The target is a DUF2787 domain-containing protein from Moritella.

Target sequence: MKLNFDSDSLLVPVTQDLMNLLAKVAQEQEIPTGTNTIVFNFRDSTYSNKKGGYHPVEISITCNGGLWQFDYITSFSYQGYPYPELAKEIDFDMSNGTGLVYPLPMRALHEVMDFYPTWEMNFIDYQDSGAFDEVKLSTF

Starting nanobody, numbered sequentially along the chain: QVQLVESGGALVQPGGSLRLSCAASGFTISIAILRWYRQAPGKEREWVAGMLPGSGITSYEDSVKGRFTISRDDARNTVYLQMNSLKPEDTAVYYCNVYLFREYWGQGTQVTVSS

Modelled complex:
């Protein structure tokens, strides 16, 4: 499956490297005909609150007019006391124009977007090095 | 192998100042979210201060705003916490934390504020 992205709609500076990574993952899996939304889930199967590990990442894209747009780019960590649960820790939410870096308060996306290039470069490096051993897609 | 080593904890009188240091090795702090936590005896560990990479936006827990300052020295790969106007309730073990896709913790350094 070829993913043609809408570069004019980008709210954070998503690179061609990330777009190529997502396209490769989508091509390696069977995507149902008529799919309008793909949610990519990258996991380290050994990550736990007790042992640590690589924090899971979720990226959502939606097709509009034949071009794919980013809905959100999110990582999760175990948070809370006394019973930690997975919750959003870093969130670039293009659908709502908001950004989150836990434990900082939620803010406008432009206030945290300077961090995005560093986040993306490290995500790509970790995926390329095999840190996320499970990659699953949800399609709608 | 990533290591974080905190130093600078001491016994000080109320109203005093301390500067904590966290020297990192095996990890470049300029690319990570930098945080300080503290844990008083019998209490849960609580977040104190944070700094984003890049622009260096900082944030603080309400009880320390205006008294504590997080900073970094990228050339020395070291994170700092300047603590001014110290109070007895600031007594805790202070932990350095660095985060990007995974989390690393230091061993902690003891700060005691007592007359």
């Amino acid at each position: 499956m070829k993913l043609n992205f809408d570069s004019d709609s980008l709210l954070v500076p998503v690179t061609q490297d990330l777009m190529n990574l997502l396209a490769k993952v989508a091509q390696e899996q069977e995507i149902p005909t008529g799919t309008n939304t793909i949610v990519f889930n990258f996991r380290d199967s050994t990550y736990s609150n007790k042992k640590g590990g690589y924090h899971p990442v979720e990226i959502s894209i939606t097709c509009n007019g034949g071009l794919w747009q980013f809905d959100y780019i999110t990582s999760f960590s175990y948070q809370g006391y006394p019973y930690p649960e997975l919750a959003k820790e870093i969130d670039f939410d293009m659908s709502n124009g908001t950004g989150l870096v836990y434990p900082l308060p939620m803010r406008a996306l432009h206030e945290v977007m300077d961090f995005y290039p560093t986040w993306e470069m490290n995500f790509i490096d970790y995926q390329d090095s095999g840190a996320f051993d499970e990659v699953k897609l949800s399609t709608f | 192998q990533v290591q974080l080593v905190e130093s600078g904890g001491a016994l000080v009188q109320p109203g005093g100042s301390l500067r904590l240091s966290c020297a990192a090795s095996g990890f470049t702090i300029s690319i990570a979210i930098l945080r300080w936590y503290r844990q008083a005896p019998g209490k849960e560990r609580e977040w104190v201060a944070g700094m984003l990479p890049g622009s260096g936006i900082t944030s603080y827990e309400d009880s320390v705003k205006g008294r504590f300052t997080i900073s970094r020295d990228d050339a020395r790969n070291t994170v700092y916490l300047q603590m001014n106007s110290l109070k007895p309730e600031d007594t805790a073990v202070y932990y350095c934390n660095v985060y990007l896709f995974r989390e690393y913790w230091g061993q902690g350094t003891q700060v005691t504020v007592s007359s």

Every structure and binding effect described here is predicted by computation rather than measured.

The first candidate carries R35K in the nanobody's CDR1, where the arginine only grazes target Y102 and P103. The mutation is computed to be unfavorable, so the starting design remains the template. Lysine rests against target P103, but binder I31 loses touch with target T118. Keeping the positive charge is apparently not enough.

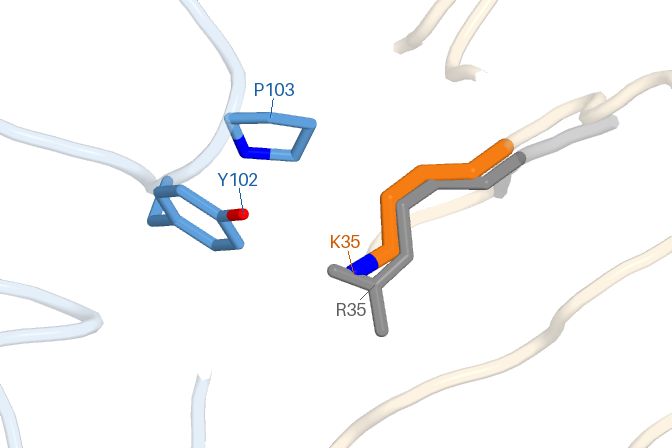
R35K beside target Y102 and P103, with the old side chain in gray, the new one in orange and target residues in blue. Throughout, dashed lines are the polar contacts of just the one model drawn; the discussion ignores those that don't recur across predictions.

I31L+Y99R changes two loops. In CDR1, I31 contacts target T118, while Y99 in CDR3 lies against target H55, E89 and I90 and hydrogen-bonds to S75 and E89. Predicted affinity falls sharply. No reliable binding pose emerges, and the loss cannot be assigned to either mutation.

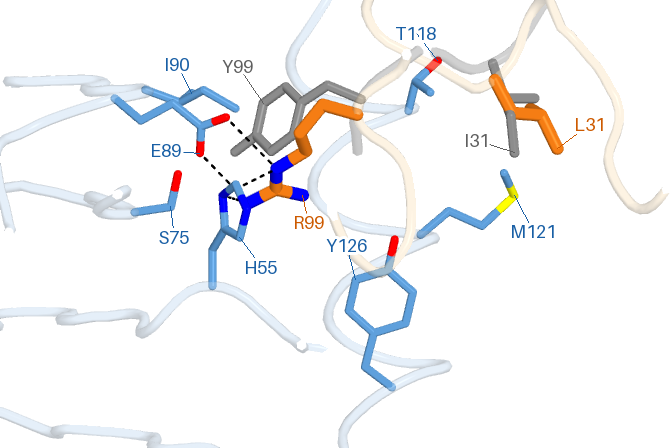
I31L+Y99R with target H55, S75, E89, I90, T118, M121 and Y126.

In I33T+S55Y, the CDR1 isoleucine being replaced sits on target I90, V101 and F115, and the CDR2 serine just reaches target D114. The pair is predicted to diminish binding greatly, again leaving the pose uncertain. A smaller, polar threonine may suit that hydrophobic patch poorly, though the bulky tyrosine could also be responsible.

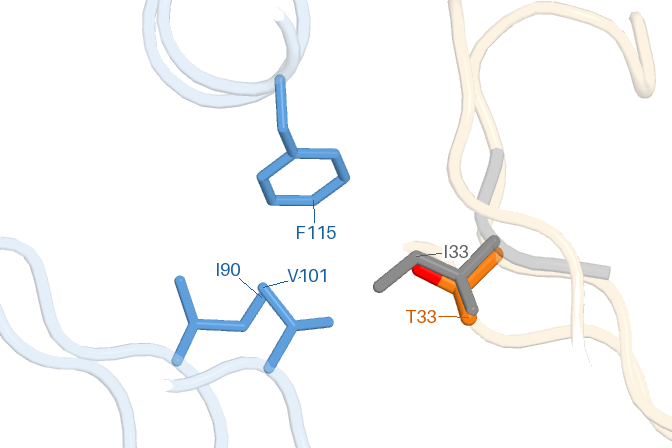
I33T with target I90, V101 and F115.

I57L+Y99D alters a CDR2 residue that brushes target E111, along with the tyrosine that engages target H55, S75, E89 and I90. Predicted affinity rises, and this candidate becomes the template. L57 only skims target R107 and E111, while D99 gives up the tyrosine's contacts and brings a negative charge near target E89. Binder P53 gains target T118, but I33 loses target V101 and L52 loses target L104. These contacts do not explain the gain, and neither mutation can be credited alone.

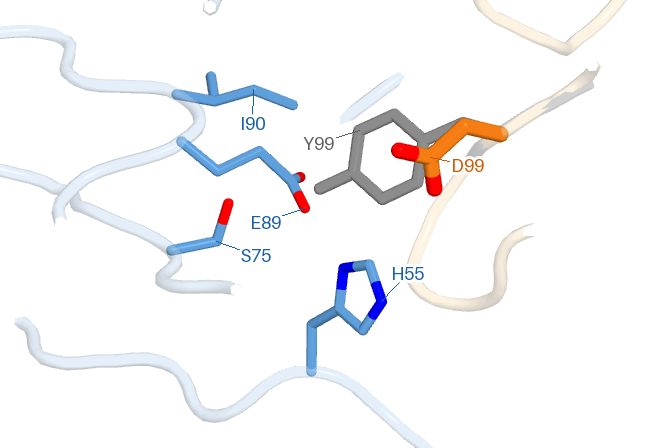
Y99D with target H55, S75, E89 and I90.

G54P replaces a CDR2 glycine that has no consistent contact with the target. It is expected to help and is carried forward. The proline leans on target D114, and neighboring binder S55 now hydrogen-bonds to that aspartate. Because proline restricts the backbone, it probably holds the loop in a shape that fits this helix.

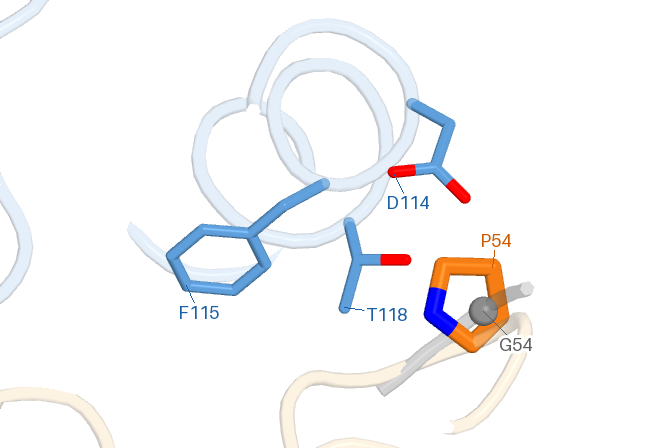
G54P with target D114, F115 and T118.

Next comes A32N, at a CDR1 position that also makes no lasting target contact. This mutation is predicted to boost binding and joins the template. The asparagine stays clear of the target too, but binder L100 now reaches target W119. Any benefit is probably indirect, perhaps through how the loops sit against each other.

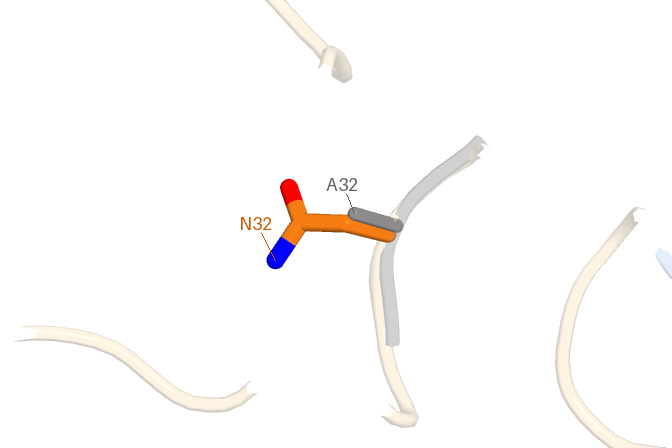
Close-up of A32N, with no target residue near enough to be drawn.

I33P revisits the isoleucine that, in the current template, touches target I90 and F115. The change is computed to be strongly unfavorable. Proline contacts target V101 and F115, and binder I31, R35 and L52 pick up contacts. However, binder P53 loses target T118, L100 loses target F115, and the hydrogen bond from S55 to target D114 disappears. A proline here may distort the backbone enough to unseat the neighboring loops.

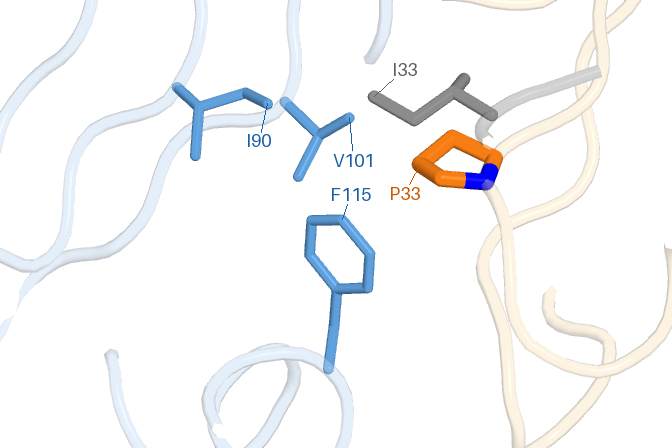
I33P with target I90, V101 and F115.

With I31P, the same residue type goes to a position that now only skirts target T118, M121 and N122. Predicted affinity is essentially unchanged, and the template keeps I31. The proline remains at the fringe of target T118 and N122, suggesting that there is little to disturb at this edge.

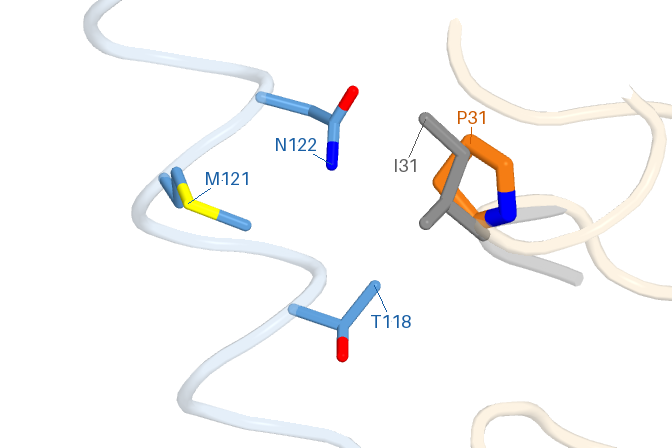
I31P with target T118, M121 and N122.

I33F+P54G puts an aromatic ring in place of the isoleucine on target I90 and F115, and restores glycine where proline meets target D114. The combination is expected to hurt badly, and no dependable pose is found. Reversing G54P plausibly costs something, and phenylalanine may be too large for its site, but their shares are unknown.

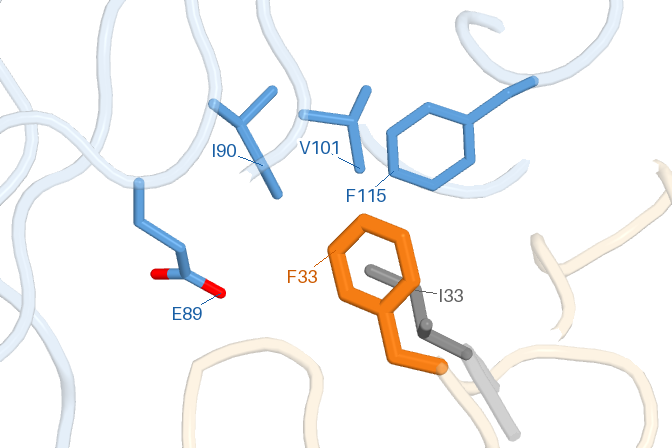
I33F with target E89, I90, V101 and F115.

S55R+F101L changes the serine bonded to target D114 and a central CDR3 residue. F101 nestles among target V57, W119, N122, F123 and Y126, with a backbone-to-backbone hydrogen bond to target H55. The pair is computed to be about neutral and is not kept. R55 forms a salt bridge with target D114, and L101 retains all of the phenylalanine's partners except N122. Binder I31 gains target M121, and the L100 backbone bonds to target Y126. New contacts evidently need not add up to a predicted gain.

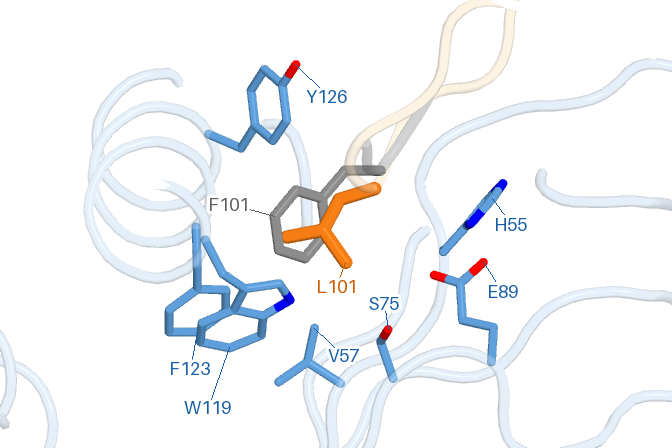
F101L with target H55, V57, S75, E89, W119, F123 and Y126.

R102K swaps one basic residue for another in CDR3, where arginine lies along target Y54. Predicted binding holds level, and the template is unchanged. Lysine touches target G53 and Y54, so either long, positive side chain seems able to serve.

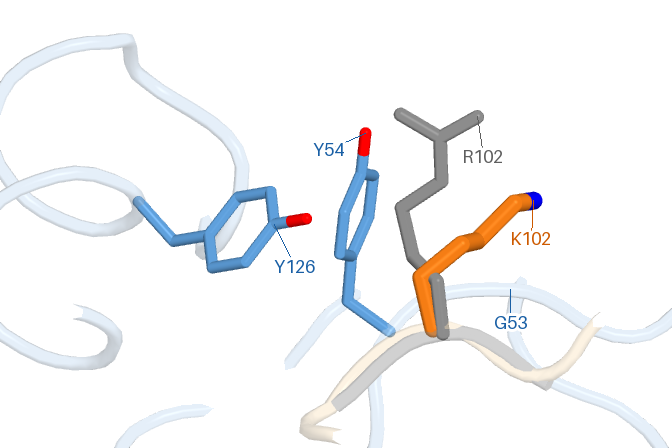
R102K with target G53, Y54 and Y126.

P53M replaces the CDR2 proline that presses on target F115 and T118. A steep drop in predicted affinity follows. Methionine finds no stable contact, and binder S55 loses its bond to target D114, although I31, I33 and R35 gain contacts. The compact proline ring likely supplies both a close fit and a loop shape that a flexible chain cannot reproduce.

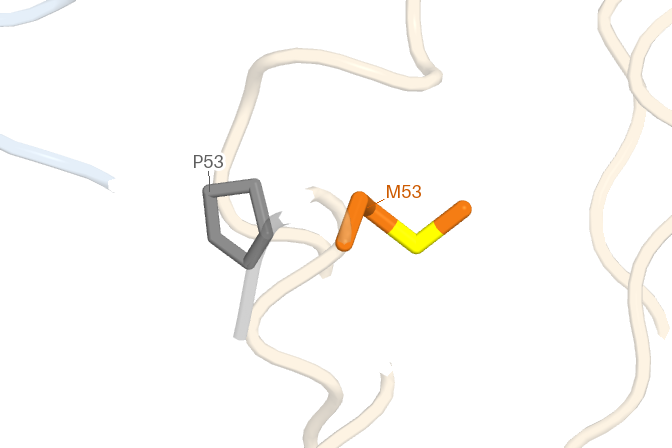
P53M with the old binder laid onto the new pose and no target residue near enough to be drawn.

L100I tries an isomer of the CDR3 leucine that contacts target F115, W119 and N122. It is predicted to diminish binding. Isoleucine touches the same residues, and binder I31 adds target M121, so the contacts offer no explanation. Branching closer to the backbone may simply fit less well.

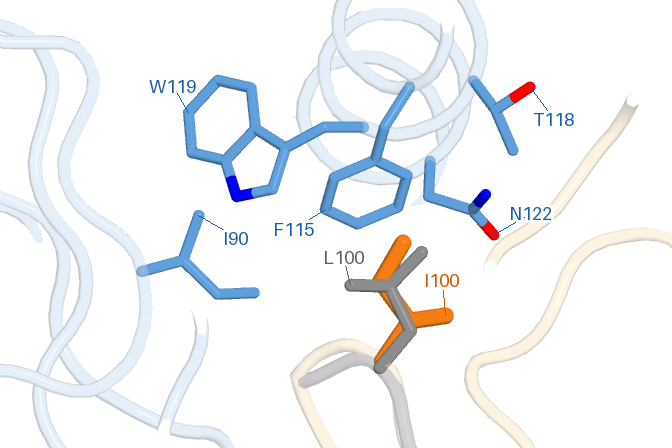
L100I with target I90, F115, T118, W119 and N122.

In P54L, leucine takes over from the proline resting on target D114. This is computed to be highly unfavorable. The leucine contacts target T118 instead, while binder S55 loses its bond to target D114 and L100 loses target W119. Since both glycine and leucine fare worse in the predictions, proline's backbone constraint probably matters more than hydrophobic bulk.

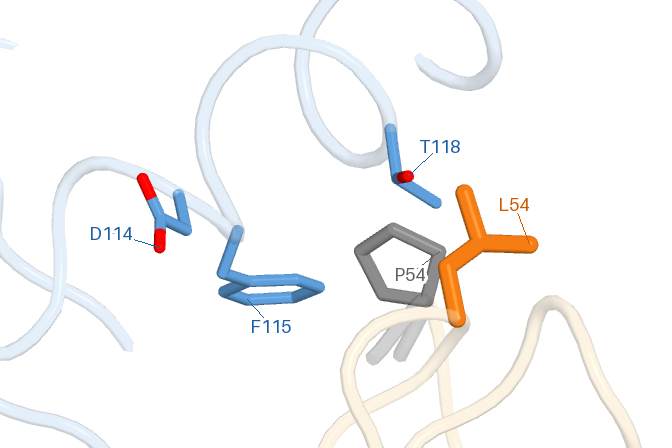
P54L with target D114, F115 and T118.

I31S+P54R changes that same proline, together with the isoleucine at the edge of target T118, M121 and N122. Predicted affinity falls a long way. S31 grazes target T118 and N122, R54 only brushes target D114, P117 and T118, and the S55 hydrogen bond is lost again. No salt bridge forms despite the nearby aspartate. Losing the proline is the likelier cause, though the serine may contribute.

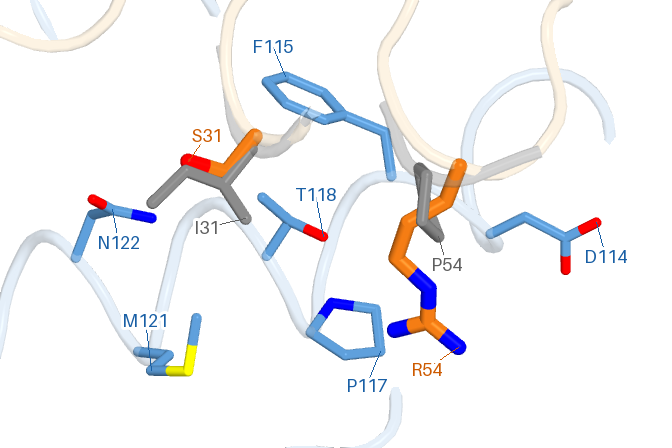
I31S+P54R with target D114, F115, P117, T118, M121 and N122.

L52R+F101L combines a change to the CDR2 leucine touching target V101 with replacement of the phenylalanine among target V57, W119, N122, F123 and Y126. The pair is predicted to boost binding and becomes the template. R52 lies across target V101 and F115, hydrogen-bonds to the backbone of target E111 and forms a salt bridge with target D114, which loses its bond to binder S55. L101 keeps the backbone bond to target H55 and all of the packing except N122, and binder I31 gains target M121. Arginine seems well suited to a hydrophobic patch with an acidic rim. F101L also appeared in a neutral pair, which points toward R52, but neither mutation is tested alone.

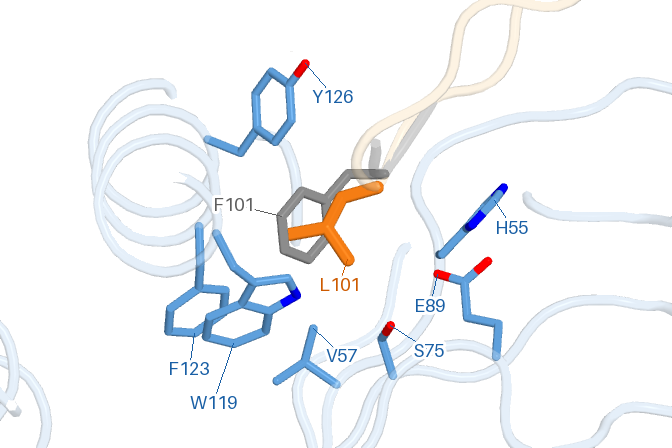
F101L with target H55, V57, S75, E89, W119, F123 and Y126.

The best design overall carries A32N+L52R+G54P+I57L+Y99D+F101L. It has a confidently modelled interface and is predicted to bind far better than the starting nanobody.

Final sequence: QVQLVESGGALVQPGGSLRLSCAASGFTISINILRWYRQAPGKEREWVAGMRPPSGLTSYEDSVKGRFTISRDDARNTVYLQMNSLKPEDTAVYYCNVDLLREYWGQGTQVTVSS

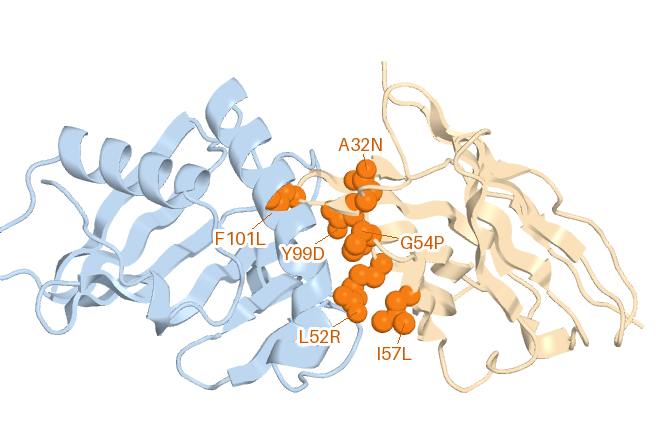
The final complex, with the target in pale blue, the binder in pale orange and side chains that differ from the start as orange spheres.

For this target, the predictions favor hydrophobic side chains fitted closely to the helical surface around target F115 and W119. In CDR3, that means leucine rather than isoleucine at binder 100, and leucine or phenylalanine at 101, whose backbone pairs with target H55. Arginine or lysine at 102 covers target Y54. In CDR2, the favored arrangement is arginine at 52, reaching target E111 and D114, followed by prolines at 53 and 54, the latter probably serving mainly to shape the loop. In CDR1, the predictions favor I33 against target F115, asparagine at 32 and arginine over lysine at 35, while position 31 tolerates proline. Framework W47 and CDR2 S59 complete the interface around target P103 and L104, with framework E44 on target Y81.

The changes to avoid, according to the predictions, are replacing either CDR2 proline or I33, since every candidate that does so fares much worse. Tyrosine at binder 99 appears dispensable, but D99 sits near the like charge of target E89 and arrives with another mutation, so it is weak evidence that the target prefers an acid there.